# Tuning an antibody Fv against a DUF2188 domain

The starting design is an antibody Fv that sits across the strands and neighbouring loops of a DUF2188 domain-containing protein from Hyphomicrobiales. Every structure and binding change here comes from computer prediction, and none is a lab measurement.

Target: MTKFDYTIEAGLFPGKKSLRSQGVRYKRFETAAEAVRFAIEEMPSSQLRGSVMEVDEARFDDKQIRVLYDSCDFPLSRR

Starting design: VH: EVQLVESGGGLVQPGGSLRLSCAASGFTLSDYLIHWVRQAPGKGLEWVASIYPAVDFIYYADSVKGRFTISADTSKNTAYLQMNSLRAEDTAVYYCAREVLRRGRFAFDYWGQGTLVTVSS VL: DIQMTQSPSSLSASVGDRVTITCRASQSVYKFLAWYQQKPGKAPKLLIYSATSLQSGVPSRFSGSRSGTDFTLTISSLQPEDFATYYCQQNYDLPYTFGQGTKVEIK

In silico complex, binder last:
Amino acid sequence: MTKFDYTIEAGLFPGKKSLRSQGVRYKRFETAAEAVRFAIEEMPSSQLRGSVMEVDEARFDDKQIRVLYDSCDFPLSRR
Amino acid sequence: EVQLVESGGGLVQPGGSLRLSCAASGFTLSDYLIHWVRQAPGKGLEWVASIYPAVDFIYYADSVKGRFTISADTSKNTAYLQMNSLRAEDTAVYYCAREVLRRGRFAFDYWGQGTLVTVSS
Amino acid sequence: DIQMTQSPSSLSASVGDRVTITCRASQSVYKFLAWYQQKPGKAPKLLIYSATSLQSGVPSRFSGSRSGTDFTLTISSLQPEDFATYYCQQNYDLPYTFGQGTKVEIK
């Protein structure tokens, strides 16, 4: 059974549809855990909608990012 | 076999326009970050613009923002760079490159041969 | 923007020499650092990704190392085909930036 690997590199593409070109831009993270925490705790909700996190070959939308953040397996402190 | 082939370079006067093409084969272009990187004669490498069609991502260097437009036609597996209001400092060989986004492998792993753009009176 | 300062700008070496090229980032880029080789009239070719990992098909005489924001490309025993210009590149934050290049010439 394959668990999500919070430890590998991630790219986070912010949602564009809800913005007028302001706010968070594309960011890279050493770990997916950091990307998930950033997306939920630091991104404006208007950018989070429509965001894509890419980890290895998999793409995760904002709802899936929320699930990963709320998981009991989430390895970082929540703020 | 992974290949990228640039075309569309040439001689153009200042203020003119050119459209560069980057035809991809051996992979699905829309699944990768595609970059334009330029190199002025005798100079180093400068990143210009990026597109990631699968996630609708586009970003430009400040030096070209508002003048250059990057796009892709996924049905032709080709990326484009529309260059308007060209200046002498835009003279360079223009490369397109693919960036890998796999586990631990963030790098421009394949480059095209380049196409020369000369902006001169 | 993140500046990449590469040194030396050129060097002369003989076949068999150990060659070291350094690259310093103006701020942390973590491991998001690549090295490229470029021969005259050709496109750059990827040598090292993620600061220390060897690209497939690249000879094992090439290696990369990292200490904080200082990065090193080493060629353990220079070969005739290694005479080229080498560039480091950070790909952590846009705009991606390259070092100025190091030309390795035959002595």

Numbering runs sequentially along each chain. Antibody residues are marked HC (heavy chain) or LC (light chain), and unmarked residues are the target's.

CDR-H2 covers F13, while CDR-H3 reaches the acidic E54, D56 and E57. CDR-L1 lies against E9 and E30, and CDR-L3 follows the stretch from R25 to R28. Each candidate is compared with the parent, meaning the best design so far.

## CDR-L1 and the surrounding loops

The first candidate changes HC Y to H at position 59, HC R to N at 102, LC Y to A at 30 and LC F to H at 32. HC Y59 hydrogen-bonds to R25, HC R102 pairs with E57, LC Y30 lies on E30, and LC F32 contacts E9, R28, F29 and E30. Predicted effect on binding: a large impairment. The complex is too uncertain to read contacts from, and no single mutation can be blamed.

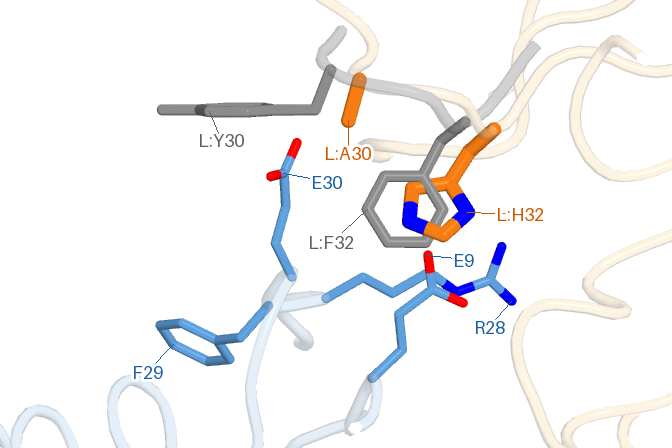
LC F32H and Y30A near E9, R28, F29 and E30, with old side chains gray, new ones orange and target residues blue. These views use one predicted model apiece and draw its polar contacts as dashes; the text goes by what most predictions agree on, which may be fewer bonds.

Next come LC Y to I at position 30 and LC F to R at 32, replacing the same rings around E30. The thing to know about this pair is that it is predicted to weaken binding greatly. Again no reliable arrangement emerges. Both candidates remove these rings, which suggests that at least one matters, perhaps the more widely engaged LC F32.

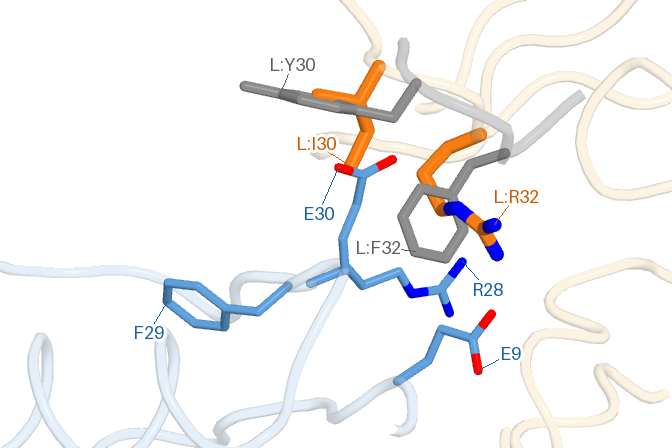
LC F32R and Y30I with the target's E9, R28, F29 and E30.

Another candidate pairs HC R to N at position 102 with LC L to W at 94. The arginine forms the E57 salt bridge, and the leucine has a backbone hydrogen bond with R25. Affinity is estimated to be lower than the parent's. HC N102 hydrogen-bonds to E57 but has no charge to offer, while LC W94 rests on Y26 without the R25 bond. Either loss could be responsible.

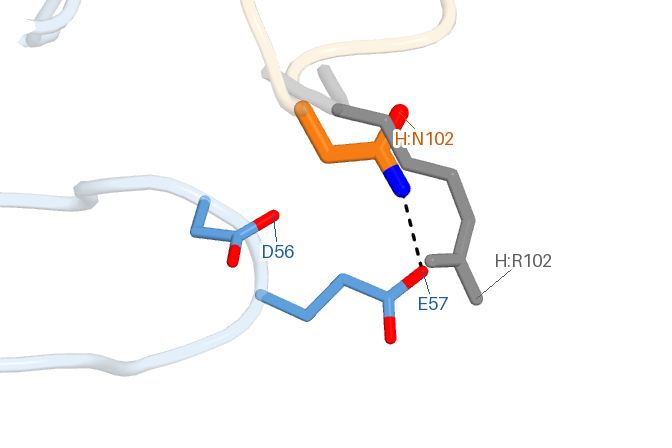
HC R102N beside the target's D56 and E57.

Now take HC A to Q at position 54, which grazes R59, and LC Y to Q at 30, over E30. The predicted result: probably a wash. HC Q54 packs against R59 and LC Q30 hydrogen-bonds to the E30 backbone, but the salt bridge from HC D31 to R59 and the backbone bond from HC R103 to D56 disappear. Gains and losses may cancel. The ring at LC 30 looks dispensable.

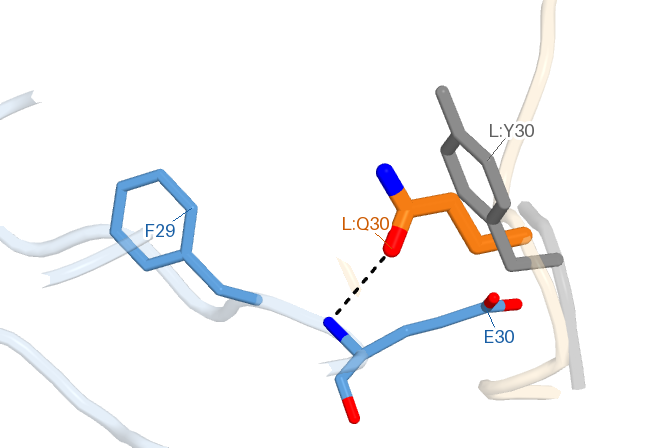
LC Y30Q next to the target's F29 and E30.

## CDR-H3 and the light-chain edge

This candidate changes HC R to K at position 105, which has no lasting contact, and HC F to P at 106, which lies against E9 and R28. The model expects a weaker interaction. HC P106 only brushes those residues, HC K105 scarcely reaches E9, and LC F32 loses E9 too. Proline probably cannot fill the space the ring leaves.

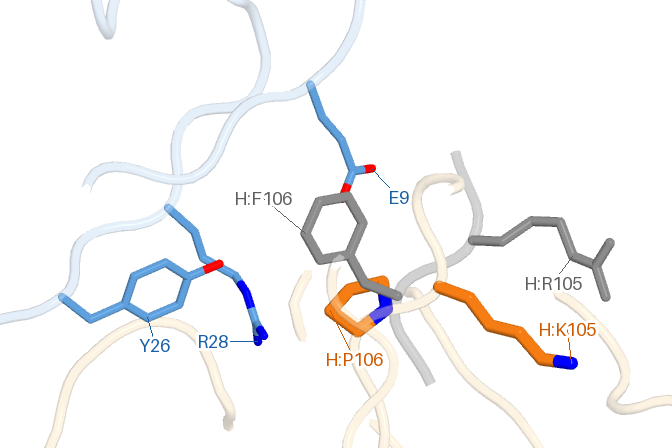
HC F106P and R105K with the target's E9, Y26 and R28.

HC F to P at position 106 returns, this time with HC I to T at 58, a residue with no stable hold on the target. Estimated affinity falls below the parent's. HC T58 makes no steady contact either, and the proline just grazes R28. Two setbacks sharing this mutation point to a need for the phenylalanine.

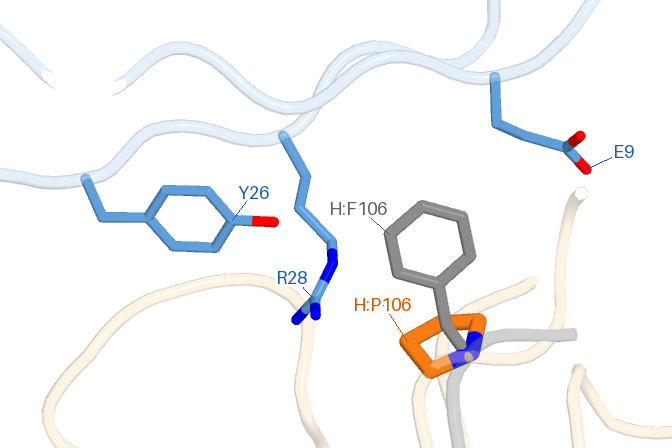
HC F106P near the target's E9, Y26 and R28.

Next are HC V to R at position 100, which does not engage the target, and LC Y to K at 30, which rests on E30. Predicted effect: an improvement, and this becomes the parent. LC K30 still packs on E30, and LC K31 gains a backbone hydrogen bond there. HC R100 finds no steady partner. Extra positive charge may suit the nearby acidic surface, though neither mutation is tested alone.

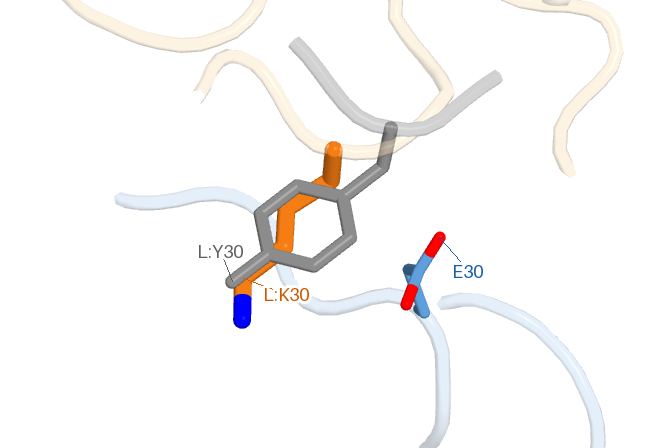
LC Y30K beside the target's E30.

In CDR-L3, LC D to Y at position 93 and LC Y to L at 96 replace a salt bridge to R25 and a hydrogen bond to R28. The pair is predicted to leave binding about where it is, so the parent stays. LC L96 loses contact, but LC Y93 lies against R25 and K27, and LC Y92 gains a backbone-to-backbone bond with R28. These may compensate.

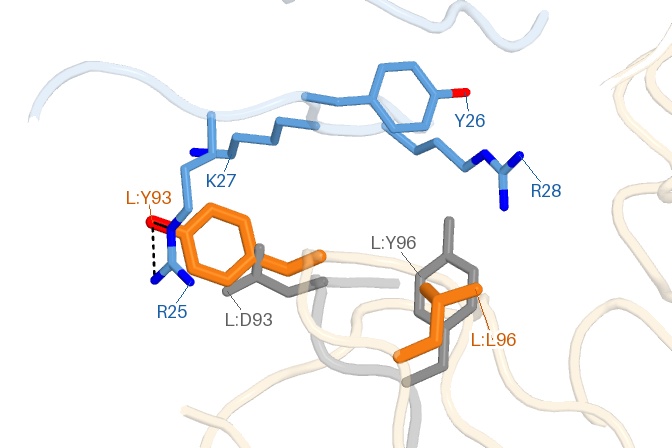
LC D93Y and Y96L along the target's R25, Y26, K27 and R28.

The next candidate combines HC R to P at position 103 with LC N to I at 91, LC L to M at 94 and LC P to A at 95. HC R103 holds D56 by a salt bridge and a backbone hydrogen bond. LC N91 and LC L94 have backbone bonds with R28 and R25, while LC P95 has no steady contact. Affinity is estimated to drop. Those light-chain bonds survive and LC M94 adds one to Y26, but HC P103 merely packs on D56. Proline has neither a charge nor a backbone NH, making it a plausible culprit among the four.

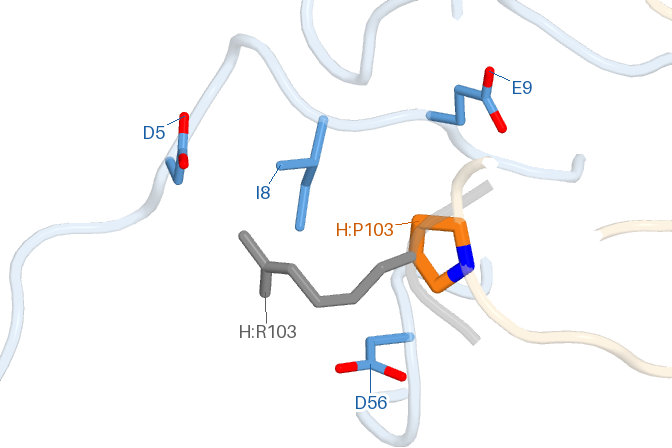
HC R103P with the target's D5, I8, E9 and D56.

## The F13 and E9 patches

Here the mutations are HC Y to W at position 52 and LC K to Y at 31. The tyrosine packs on F13 and hydrogen-bonds to E54 and R59; the lysine pairs with E9 and has a backbone bond with E30. Predicted effect: a severe impairment. HC W52 keeps the packing but loses the hydrogen bonds, and LC Y31 hardly reaches E30 and lets go of E9. Bulk seems a poor substitute for these polar links.

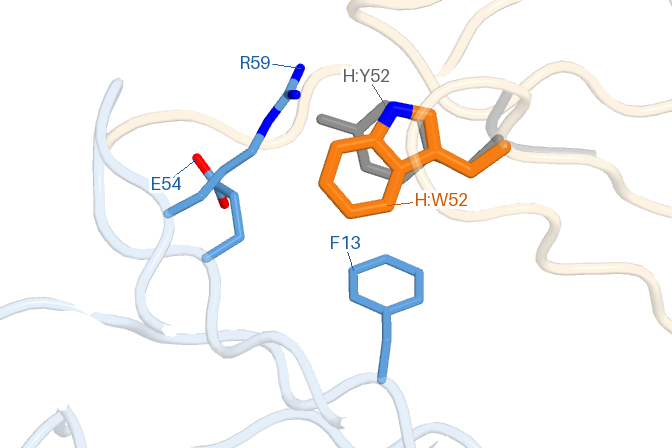
HC Y52W against the target's F13, E54 and R59.

LC K to W at position 31 again replaces the partner of E9, alongside LC L to N at 94, which bonds to R25. Together they are predicted to weaken the interaction. LC N94 preserves its backbone bond, whereas LC W31 only skims E30. Both aromatics tried at LC 31 forfeit the E9 salt bridge, so the charge probably matters.

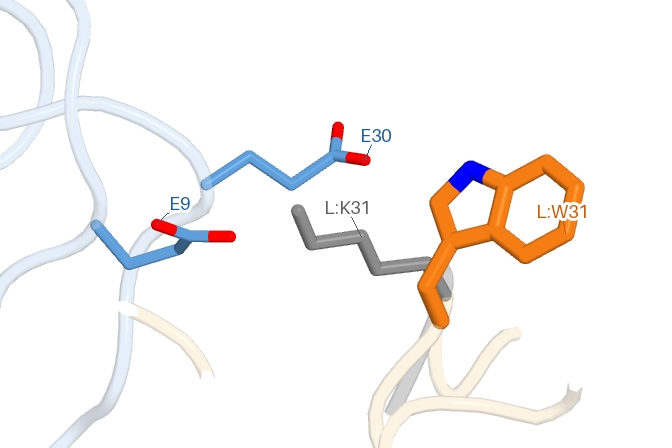
LC K31W near the target's E9 and E30.

Then come HC F to Y at position 57, which sits on F13 and Y26, and HC E to D at 99, which pairs with R28. Estimated affinity is higher than the parent's, and both carry forward. HC Y57 keeps its packing, adds P14 and hydrogen-bonds to the Y26 backbone, while HC D99 retains the salt bridge. The added hydroxyl is an appealing explanation, but the shorter acid may also contribute.

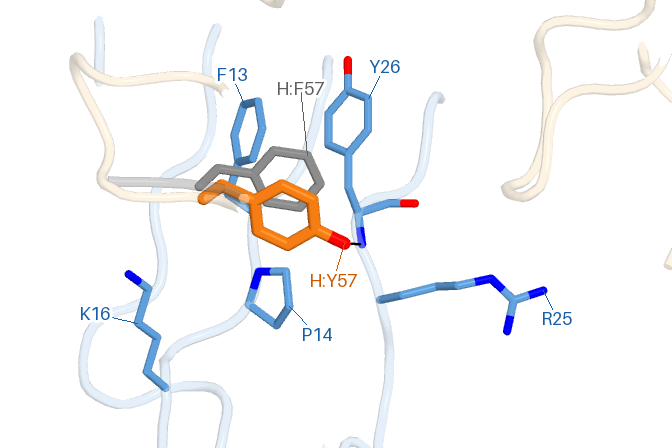
HC F57Y among the target's F13, P14, K16, R25 and Y26.

## Around R28 and the acidic loop

This candidate has LC Y to L at position 92, now only grazing R28, and LC L to I at 94, which bonds to R25 and packs on Y26. The prediction: a major impairment. LC L92 still grazes R28, and LC I94 packs on R25 without either former contact. The hydrogen bonds from HC Y57 to Y26 and LC Y96 to R28 also vanish. Isoleucine branches close to the backbone, which may unsettle the loop.

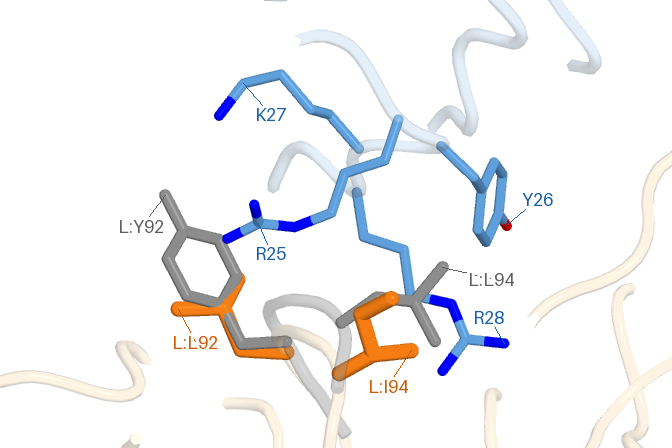
LC L94I and Y92L along the target's R25, Y26, K27 and R28.

Next, HC G to H at position 104 fills a spot just touching E9, and LC F to Y at 32 alters the ring on R28, F29 and E30. Binding is expected to weaken. Both new residues hydrogen-bond to E9, but LC Y32 leaves R28 and F29, and HC R103 loses its bonds to D56. Crowding around E9 may cost more than the new bonds return.

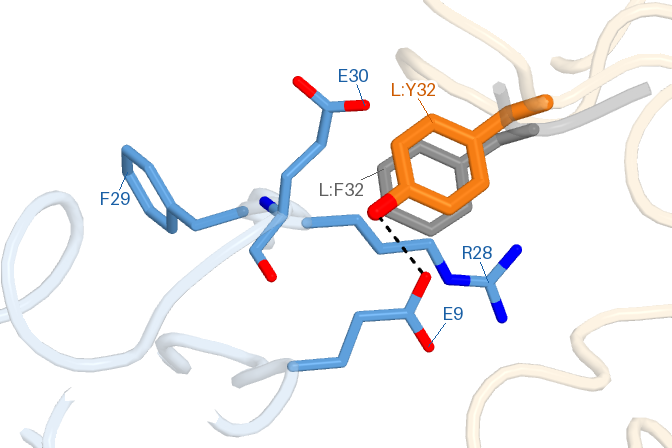
LC F32Y with the target's E9, R28, F29 and E30.

Another candidate changes HC A to P at position 54, HC D to R at 56, LC Y to L at 92 and LC D to E at 93. In the parent, HC A54 and LC Y92 graze R59 and R28, while HC D56 and LC D93 pair with K16 and R25. Affinity is estimated to rise, making this the parent. HC P54 packs on R59, LC L92 bonds backbone to backbone with R28, and the longer LC E93 pairs with K27. LC D1 takes over R25, and LC K30 reaches E34. HC R56 has no steady partner. Credit cannot be divided, but leucine at LC 92 is tolerated here, which casts more suspicion on the earlier isoleucine at LC 94.

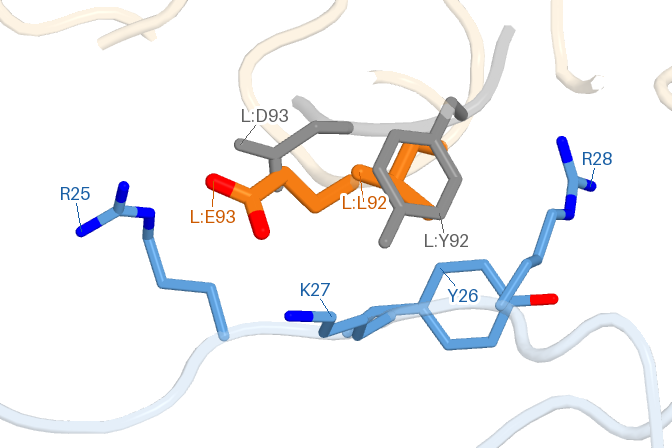
LC D93E and Y92L beside the target's R25, Y26, K27 and R28.

Now consider HC R to G at position 102 and LC N to H at 91, the partners of E57 and R28. Predicted effect: an impairment. LC H91 still hydrogen-bonds to R28, but HC G102 gives up E57, and HC Y52 loses E54. As with asparagine at HC 102, the missing charge is a likely cause.

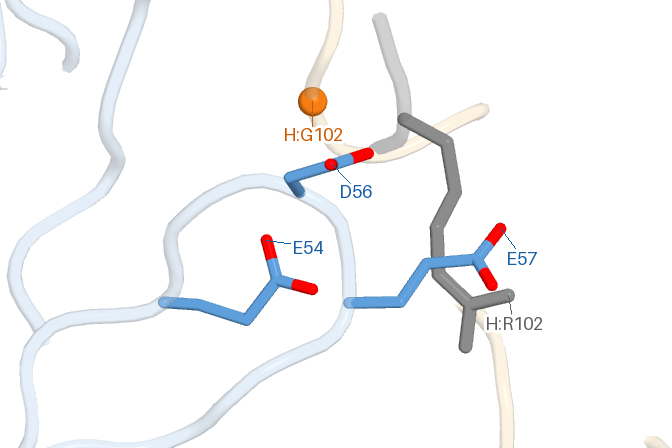
HC R102G near the target's E54, D56 and E57.

## What the target wants

The best design carries HC A54P, D56R, F57Y, E99D and V100R, with LC Y30K, Y92L and D93E. It is predicted to bind far better than the start, and its modelled interface is confident.

Final design: VH: EVQLVESGGGLVQPGGSLRLSCAASGFTLSDYLIHWVRQAPGKGLEWVASIYPPVRYIYYADSVKGRFTISADTSKNTAYLQMNSLRAEDTAVYYCARDRLRRGRFAFDYWGQGTLVTVSS VL: DIQMTQSPSSLSASVGDRVTITCRASQSVKKFLAWYQQKPGKAPKLLIYSATSLQSGVPSRFSGSRSGTDFTLTISSLQPEDFATYYCQQNLELPYTFGQGTKVEIK

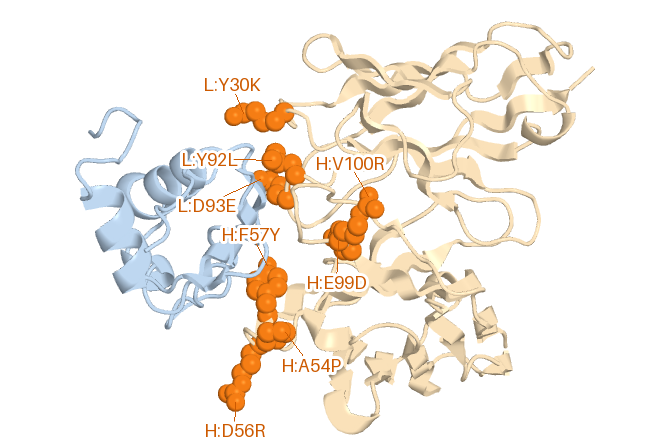
The whole final complex, with the target pale blue, the binder pale orange and side chains that differ from the start as orange spheres.

The predictions favor tyrosines at HC 52 and 57, which cover F13 while hydrogen-bonding nearby, and phenylalanines at HC 106 and LC 32 against R28. They also favor matched charges: lysines at LC 30 and 31 facing E34 and E9, arginines at HC 102 and 103 by E57 and D56, and acids at HC 99 and LC 93 for R28 and K27. CDR-L3 does well with leucines at LC 92 and 94, bonded to the backbone of R28 and Y26.

Since mutations always come in groups, single-position advice remains an inference. The predictions argue against proline at HC 103 or 106, aromatics at LC 31, a neutral HC 102, isoleucine at LC 94, and larger side chains that displace existing polar contacts.